# Side-chain substitutions in a minibinder against a DUF86 domain-containing protein

The starting design was a helical minibinder of 94 residues, modelled against helices and an adjoining loop of a DUF86 domain-containing protein from *Methanoregula* sp.

Target sequence: MSGRNTLELIHGILTEITKVSRLIEGYQYEDFYRDEQTYTMVTGCIRNLDTMARQMPTIIQVKYALLPWKELAALEEEVAHADTVTRPGVIWRICTETLPRIQPLVENLIEELEK

Starting design: HPSPAERHIALMSRLAKEYFRYMDRLYEIVGSDDTRAKLLEVLRQLMAGEITAAQARAKVREIMRAGGYGSPENAEEVLQLLLKAVAVYNAGQQ

A model of the two together, with the target as the first chain:
């Protein structure tokens, strides 16, 4: 496998993470759950992240083991196990805590691959 | 002075460089995708604690021999690359 194809896949992950950050910029929790369009778009990004991580071949996950593949592959399960009342809060935590923590790890690995 | 977050990013950058250098060297020694996949499975097993270093040595020797890379020097270098990658991986779990 070429390093270019792998780099493109990792860039896709960063794209979804940064899209979430942009969509909720300046929001408080109340703004988020009242904005149906943003809520829907964020949920879609989380699904895409989960799908990309779950579909990533094990060999690639091992080759780039410093990325948090298991955490990314667990996102949709976290959302799906929440009931209707708690789900917006779970999604909000992913957007405001989980993804911001992961983002610099992905950015750092991209930077290393591109030198 | 760098913040705690900046220090974490710098640490992860150094660990990533080191990990990728080991993977690049592995790929330089082993050109076959099939042999590469088998060696990275050994790495996965080591990272998961499923095998010991002694077991990994035996697996690497056989994988390298079967793939046509059977020089004892190559097998030992590949084993050391995998063990170093595990150490870097463990350091990054903090």
């Amino acid at each position: 496998m070429s390093g270019r194809n792998t780099l493109e896949l990792i860039h896709g992950i960063l794209t979804e993470i940064t899209k979430v950050s942009r969509l909720i910029e300046g929001y408080q929790y109340e703004d988020f759950y009242r904005d149906e369009q943003t809520y829907t778009m964020v949920t879609g990004c989380i699904r895409n992240l989960d799908t990309m991580a779950r579909q990533m071949p094990t060999i690639i996950q091992v080759k780039y083991a410093l990325l948090p593949w298991k955490e990314l592959a667990a996102l949709e399960e976290e959302v799906a196990h929440a009931d209707t009342v708690t789900r917006p809060g779970v999604i909000w935590r992913i957007c405001t805590e989980t993804l911001p923590r992961i983002q610099p790890l992905v950015e750092n690995l991209i930077e290393e691959l591109e030198k | 002075h760098p913040s705690p977050a900046e220090r974490h990013i710098a640490l992860m950058s150094r660990l990533a460089k080191e990990y990728f250098r080991y993977m690049d060297r592995l790929y330089e020694i082993v050109g076959s995708d099939d042999t590469r996949a088998k060696l990275l499975e050994v790495l996965r097993q080591l990272m998961a604690g499923e095998i010991t270093a002694a077991q990994a040595r035996a697996k690497v020797r056989e994988i390298m021999r079967a793939g046509g890379y059977g020089s004892p020097e190559n097998a030992e270098e590949v084993l050391q690359l995998l063990l170093k990658a595990v150490a870097v991986y463990n350091a990054g779990q903090q």

Binder helix 1 supplied much of the interface. Its Ile9 and Met12 rested on target Pro104 and Leu105, Ser13 hydrogen-bonded to target Asn108, and Lys17 lay near the like-charged target Lys115. Further along, Tyr19, Phe20 and Tyr27 met the target's Val62–Leu66 stretch, with Phe20 also reaching target Leu109 and Glu112. Helix 2 gathered Leu40, Leu43, Arg44 and Met47 around target Val62, and Tyr89 of helix 4 touched target Ala65.

All structures and effects described here came from computation rather than laboratory measurement. Each mutant carried substitutions in the binder and was compared with its parent, the best design so far, termed the incumbent.

## 1. p.Leu40Tyr

With p.Leu40Tyr, the modelled interface deteriorated. Both side chains lay against target Ile59 and Val62, so the contacts did not explain the loss, although an aromatic ring may fit this aliphatic patch less comfortably.

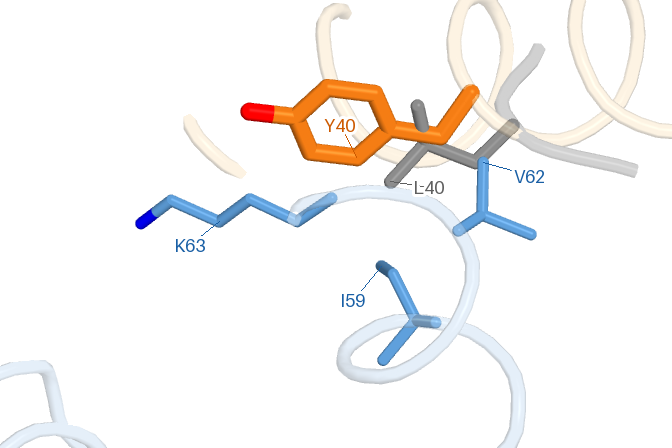
The p.Leu40Tyr substitution, with the old side chain in gray, the new in orange, and target Ile59, Val62 and Lys63 in blue. Dashes in these pictures mark polar contacts in a single prediction; the text follows the consensus of the predictions, so the two can differ.

## 2. p.Leu15Ser

The helix 1 substitution p.Leu15Ser made the modelled interface deteriorate. Both residues only grazed target Leu66. Small, polar serine may have supported the helix or the binder's core less well.

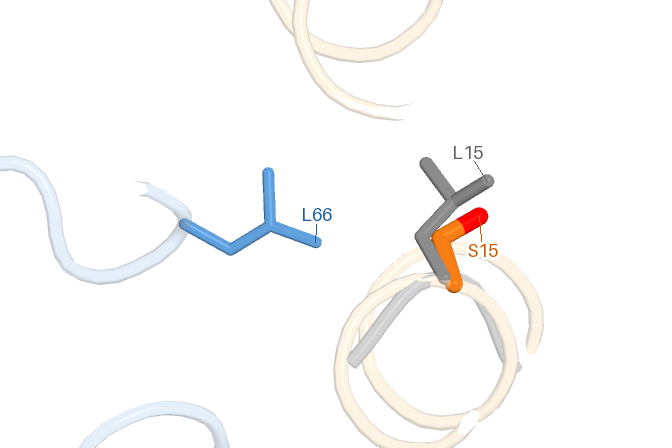
Position of p.Leu15Ser beside target Leu66, with the old binder superposed on the new pose.

## 3. p.Tyr19Trp

The modelled interface deteriorated after p.Tyr19Trp. Tyrosine had hydrogen-bonded to the backbone of target Val62 while covering Ala65 and Leu66. Tryptophan bonded to the target Lys63 backbone instead and lay against Lys63 and Ala65, while binder Phe20 lost target Glu112. The larger ring probably disturbed the seating of helix 1.

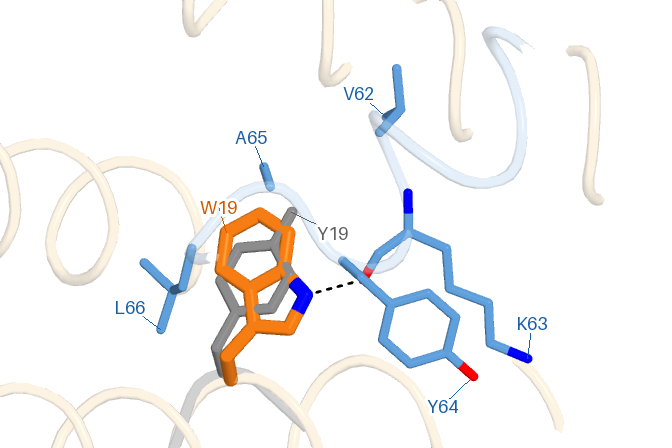
View of p.Tyr19Trp against target Val62 to Leu66, with the old binder superposed on the new pose.

## 4. p.Leu40Arg/p.Arg44Glu

Under p.Leu40Arg/p.Arg44Glu, the modelled interface deteriorated severely. Both original residues had touched target Val62, and Leu40 also Ile59, but the mutant could not be placed reliably. Charge on a hydrophobic patch was a plausible cause, though neither substitution was tested alone.

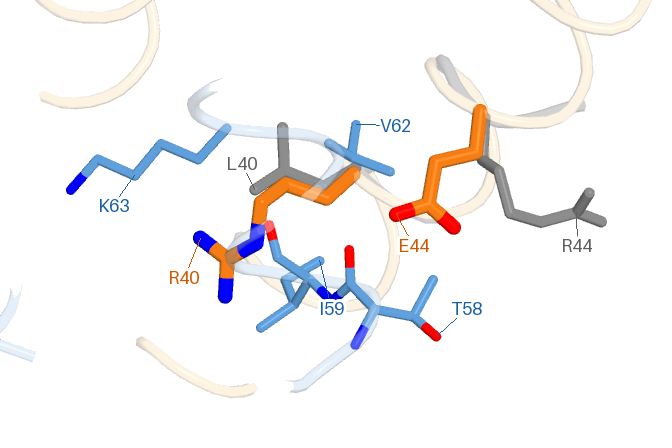
The p.Leu40Arg/p.Arg44Glu mutant overlaid on the earlier pose, with target Thr58, Ile59, Val62 and Lys63.

## 5. p.Asp33Glu

Introducing p.Asp33Glu left the modelled interface essentially unchanged, and it was not retained. Neither acidic side chain made lasting contact with the target from this helix 2 position.

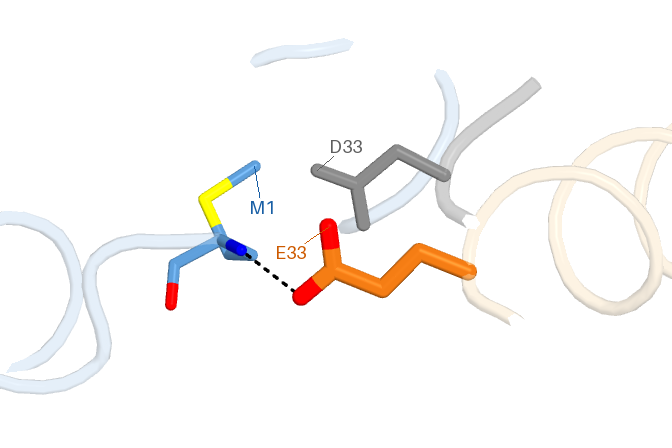
The p.Asp33Glu site, shown with target Met1.

## 6. p.Ser13Glu/p.Leu40Ser

The pair p.Ser13Glu/p.Leu40Ser caused the modelled interface to deteriorate sharply. Ser13 had bonded to target Asn108 and Leu40 had covered target Ile59 and Val62, whereas the mutant had no dependable pose. The substitutions were not separated, but every replacement of Leu40 had accompanied a loss.

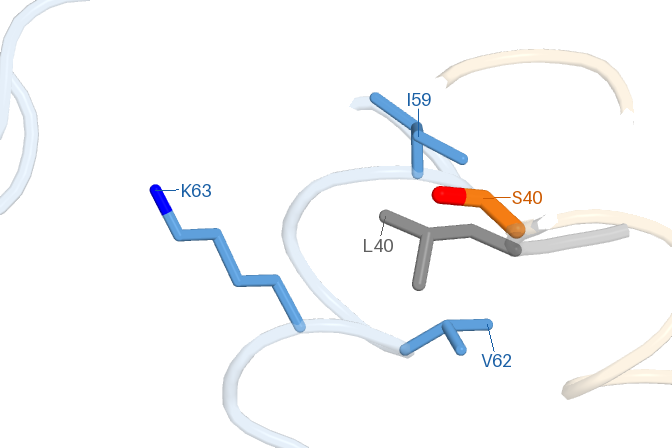
The p.Leu40Ser substitution overlaid on the earlier pose, with target Ile59, Val62 and Lys63.

## 7. p.Tyr19Glu

With p.Tyr19Glu, the modelled interface deteriorated greatly, and the binder's placement became uncertain. Glutamate has no ring to cover target Ala65 and Leu66 and no hydroxyl to offer the Val62 backbone. Together with the tryptophan result, this suggested that tyrosine's particular shape and chemistry mattered.

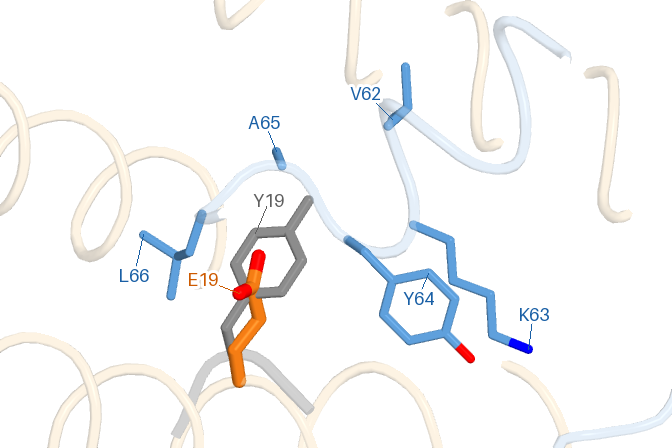
The p.Tyr19Glu mutant overlaid on the earlier pose, with target Val62 to Leu66.

## 8. p.Ser13Phe/p.Arg44Met

The modelled interface deteriorated with p.Ser13Phe/p.Arg44Met, so the starting design remained the incumbent. Phe13 exchanged the hydrogen bond to target Asn108 for simple packing. Met44 still touched target Val62, but binder Met47 lost target Ala65. Either substitution could have been responsible.

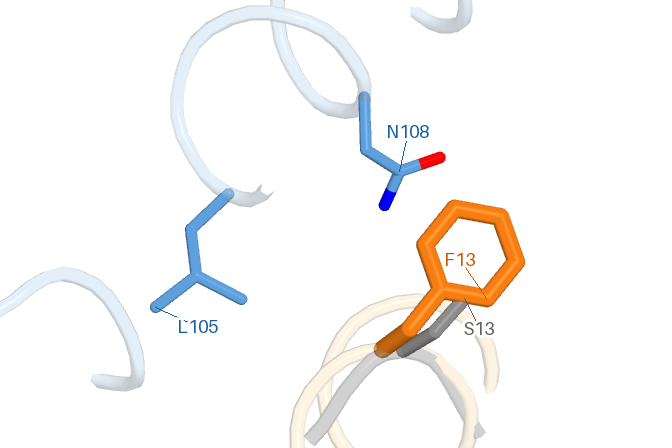
View of p.Ser13Phe with target Leu105 and Asn108, the old binder superposed on the new pose.

## 9. p.Ser13Leu/p.Asn74Asp

With p.Ser13Leu/p.Asn74Asp, the modelled interface improved greatly, and this mutant became the incumbent. Leu13 gave up serine's hydrogen bond but nestled against target Pro104, Leu105 and Asn108. Binder Ala16 gained target Leu66, although binder Met12 lost target Leu105 and binder Asp24 approached the like-charged target Glu112. Position 74, in helix 4, made no persistent contact before or after. Leucine's hydrophobic packing was therefore the likelier cause, though it was not isolated.

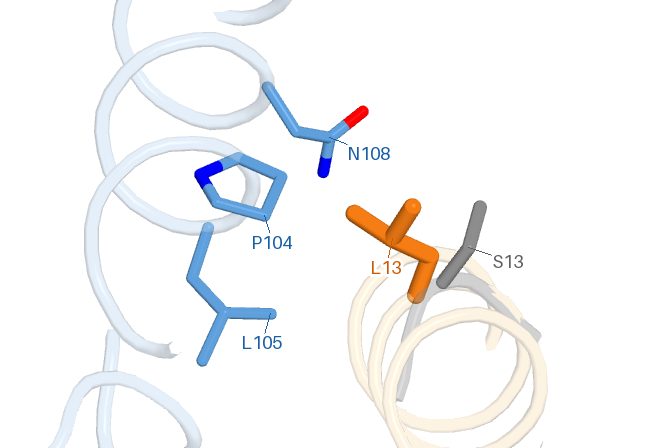
View of p.Ser13Leu with target Pro104, Leu105 and Asn108, the old binder superposed on the new pose.

## 10. p.Leu13Met

Applied to the new incumbent, p.Leu13Met made the modelled interface deteriorate. Methionine kept target Asn108 but lost Pro104 and Leu105. Hydrophobicity alone apparently did not suffice, and a flexible, unbranched chain may suit this surface poorly.

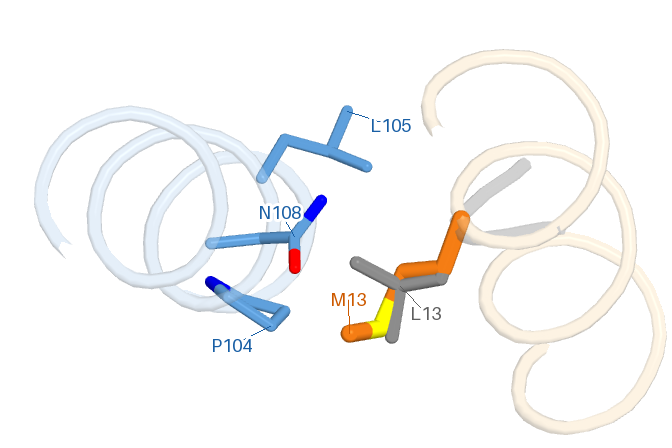
The p.Leu13Met substitution facing target Pro104, Leu105 and Asn108.

## 11. p.Tyr27Arg

After p.Tyr27Arg, the modelled interface deteriorated. Tyrosine had lain along target Lys63, whereas arginine brought a positive charge close to it. Repulsion and lost packing presumably outweighed a new contact between binder Ile9 and target Arg101.

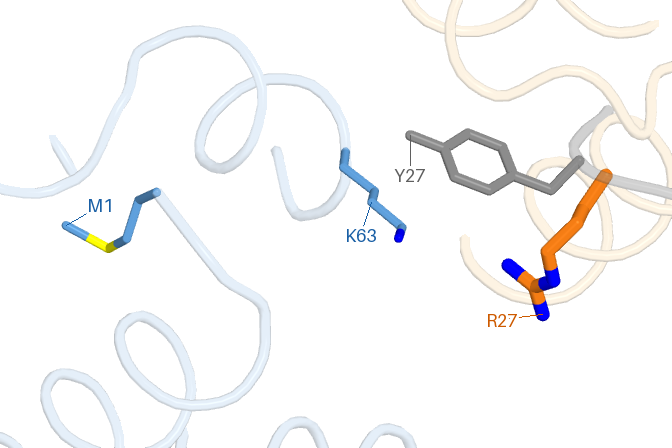
The p.Tyr27Arg site with target Met1 and Lys63.

## 12. p.Ala16Gln

The substitution p.Ala16Gln improved the modelled interface and was carried forward. Alanine had reached only target Leu66. Glutamine kept that contact, extended to target Leu105 and Asn108, and hydrogen-bonded to Asn108 and the Leu105 backbone. Binder Phe20 also gained target Asn108. The longer side chain appeared to bridge the target's loop and helix.

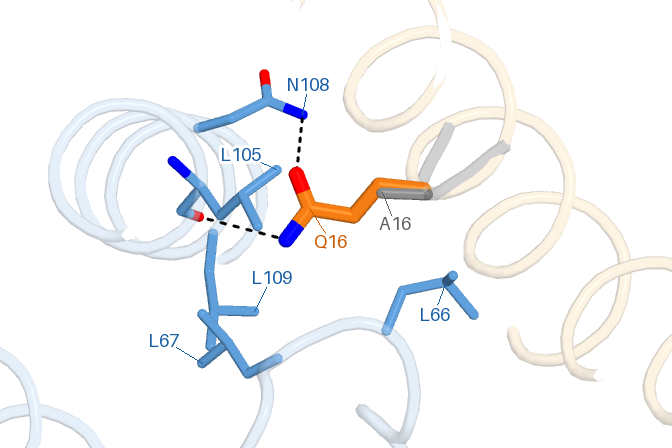
The p.Ala16Gln substitution among target Leu66, Leu67, Leu105, Asn108 and Leu109.

## 13. p.Glu41Asp/p.Ala54Glu

The modelled interface held steady under p.Glu41Asp/p.Ala54Glu, and the incumbent stood. Either acid at position 41 merely brushed target Ile59, while position 54, in helix 3, never engaged the target consistently.

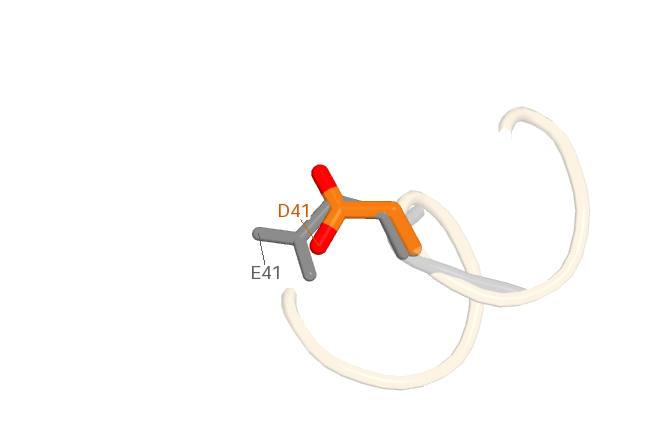
The p.Glu41Asp site, with no target residue near enough to draw.

## 14. p.His8Arg

Little changed in the modelled interface with p.His8Arg, which was not kept. Histidine had only skimmed target Arg101 and arginine made no stable contact, so there was apparently little to lose.

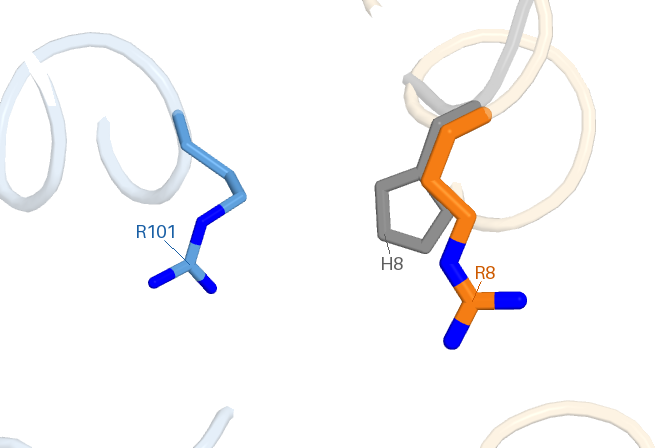
The p.His8Arg substitution, shown with target Arg101.

## 15. p.Leu13Val/p.Val88Ala

The p.Leu13Val/p.Val88Ala mutant roughly matched the incumbent's modelled interface without displacing it. Val13 only lightly touched target Pro104, Leu105 and Asn108, and binder position 88 stayed at the fringe of target Leu66. Since valine was tolerated and methionine was not, branched shape may have mattered more than extent of contact.

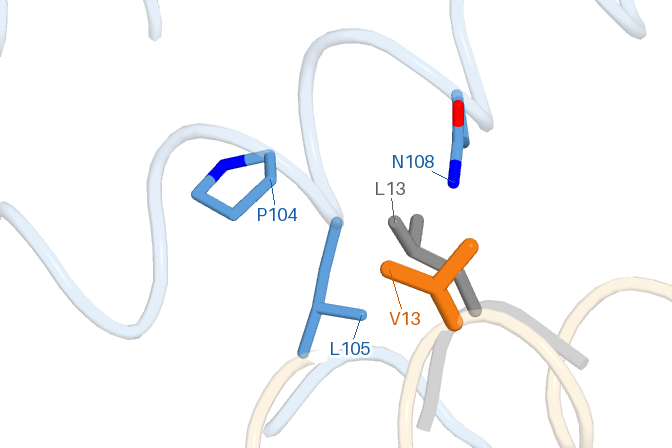
The p.Leu13Val substitution opposite target Pro104, Leu105 and Asn108.

## 16. p.Ala5Arg

The substitution p.Ala5Arg was neutral for the modelled interface and was not adopted. Alanine, early in helix 1, had no regular partner, and arginine made only glancing contact with target Thr96, Pro100 and Arg101.

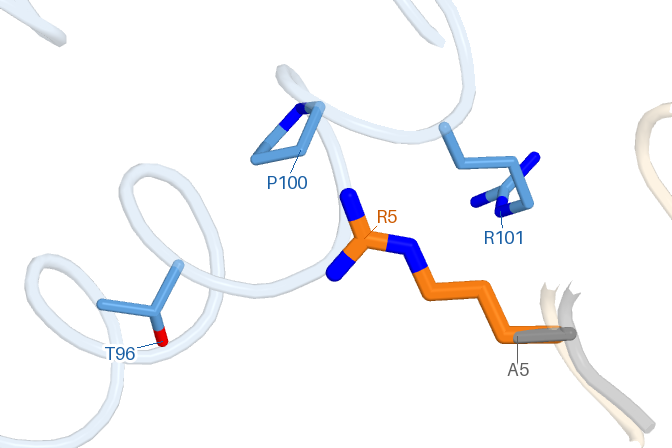
The p.Ala5Arg site with target Thr96, Pro100 and Arg101.

## 17. p.Ile9Leu

With p.Ile9Leu, the modelled interface stayed much the same, and isoleucine was retained. Both isomers rested on target Pro104, which seemed to accept either aliphatic shape.

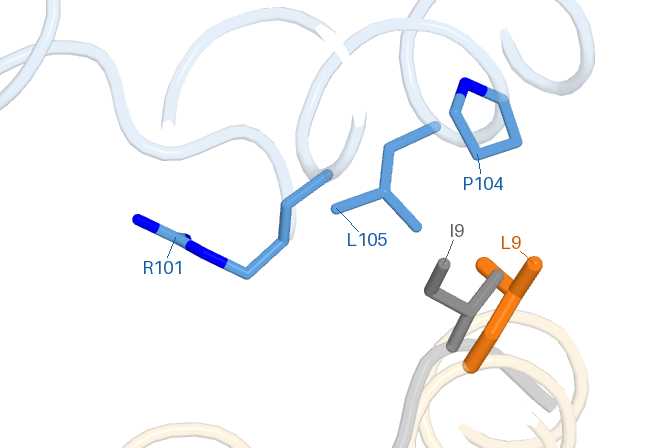
The p.Ile9Leu substitution beside target Arg101, Pro104 and Leu105.

## 18. p.Gln16Met/p.Thr52Asp

The modelled interface neither improved nor deteriorated appreciably with p.Gln16Met/p.Thr52Asp, so the incumbent remained. Met16 lacked glutamine's hydrogen bonds but kept target Leu66, Leu105 and Asn108 and added Leu67, while binder Phe20 lost target Asn108. Binder loop position 52 had no sustained contact in either form. Filling the space at position 16 may thus have counted for more than hydrogen bonding.

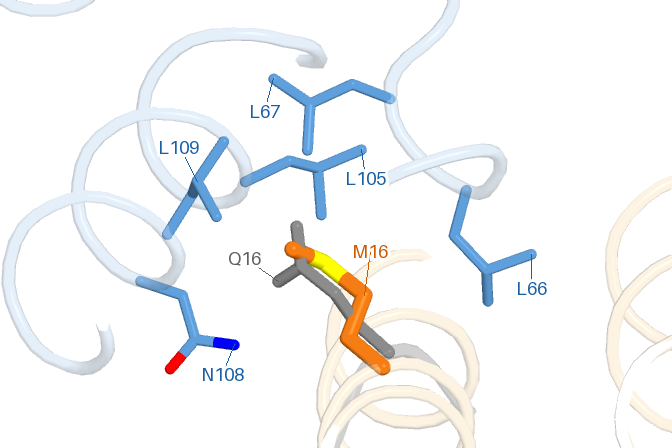
The p.Gln16Met substitution among target Leu66, Leu67, Leu105, Asn108 and Leu109.

## The final design and the target's preferences

The best design was mutant 12, carrying p.Ser13Leu/p.Ala16Gln/p.Asn74Asp. Its interface was confidently predicted and greatly improved over the start.

Final design: HPSPAERHIALMLRLQKEYFRYMDRLYEIVGSDDTRAKLLEVLRQLMAGEITAAQARAKVREIMRAGGYGSPEDAEEVLQLLLKAVAVYNAGQQ

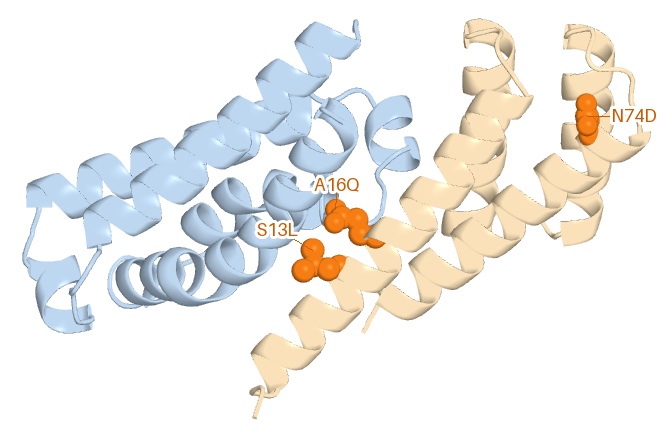
The final complex, with the target in pale blue, the binder in pale orange and the side chains that differ from the start as orange spheres.

Against the target helix bearing Pro104, Leu105 and Asn108, the predictions favored branched aliphatic residues at binder positions 9 (isoleucine or leucine) and 13 (leucine or valine). At position 16 they favored a long, uncharged side chain, glutamine or methionine, spanning target Leu66 and Leu105. They also favored keeping binder Tyr19 on the target loop, Tyr27 against target Lys63 and Leu40 on target Ile59 and Val62, along with binder Leu15 despite its marginal contact. Binder Phe20, Met23, Ala37, Leu43, Arg44, Met47 and Tyr89 completed the packing but were not individually tested.

The predictions disfavored tryptophan or glutamate at position 19, methionine at 13, serine at 15, tyrosine at 40 and a positive charge beside target Lys63. Paired substitutions that placed a charged or small polar residue at position 40 fared especially poorly, while the changes at peripheral positions 5, 8, 33, 41, 52, 54 and 88 brought no evident predicted gain.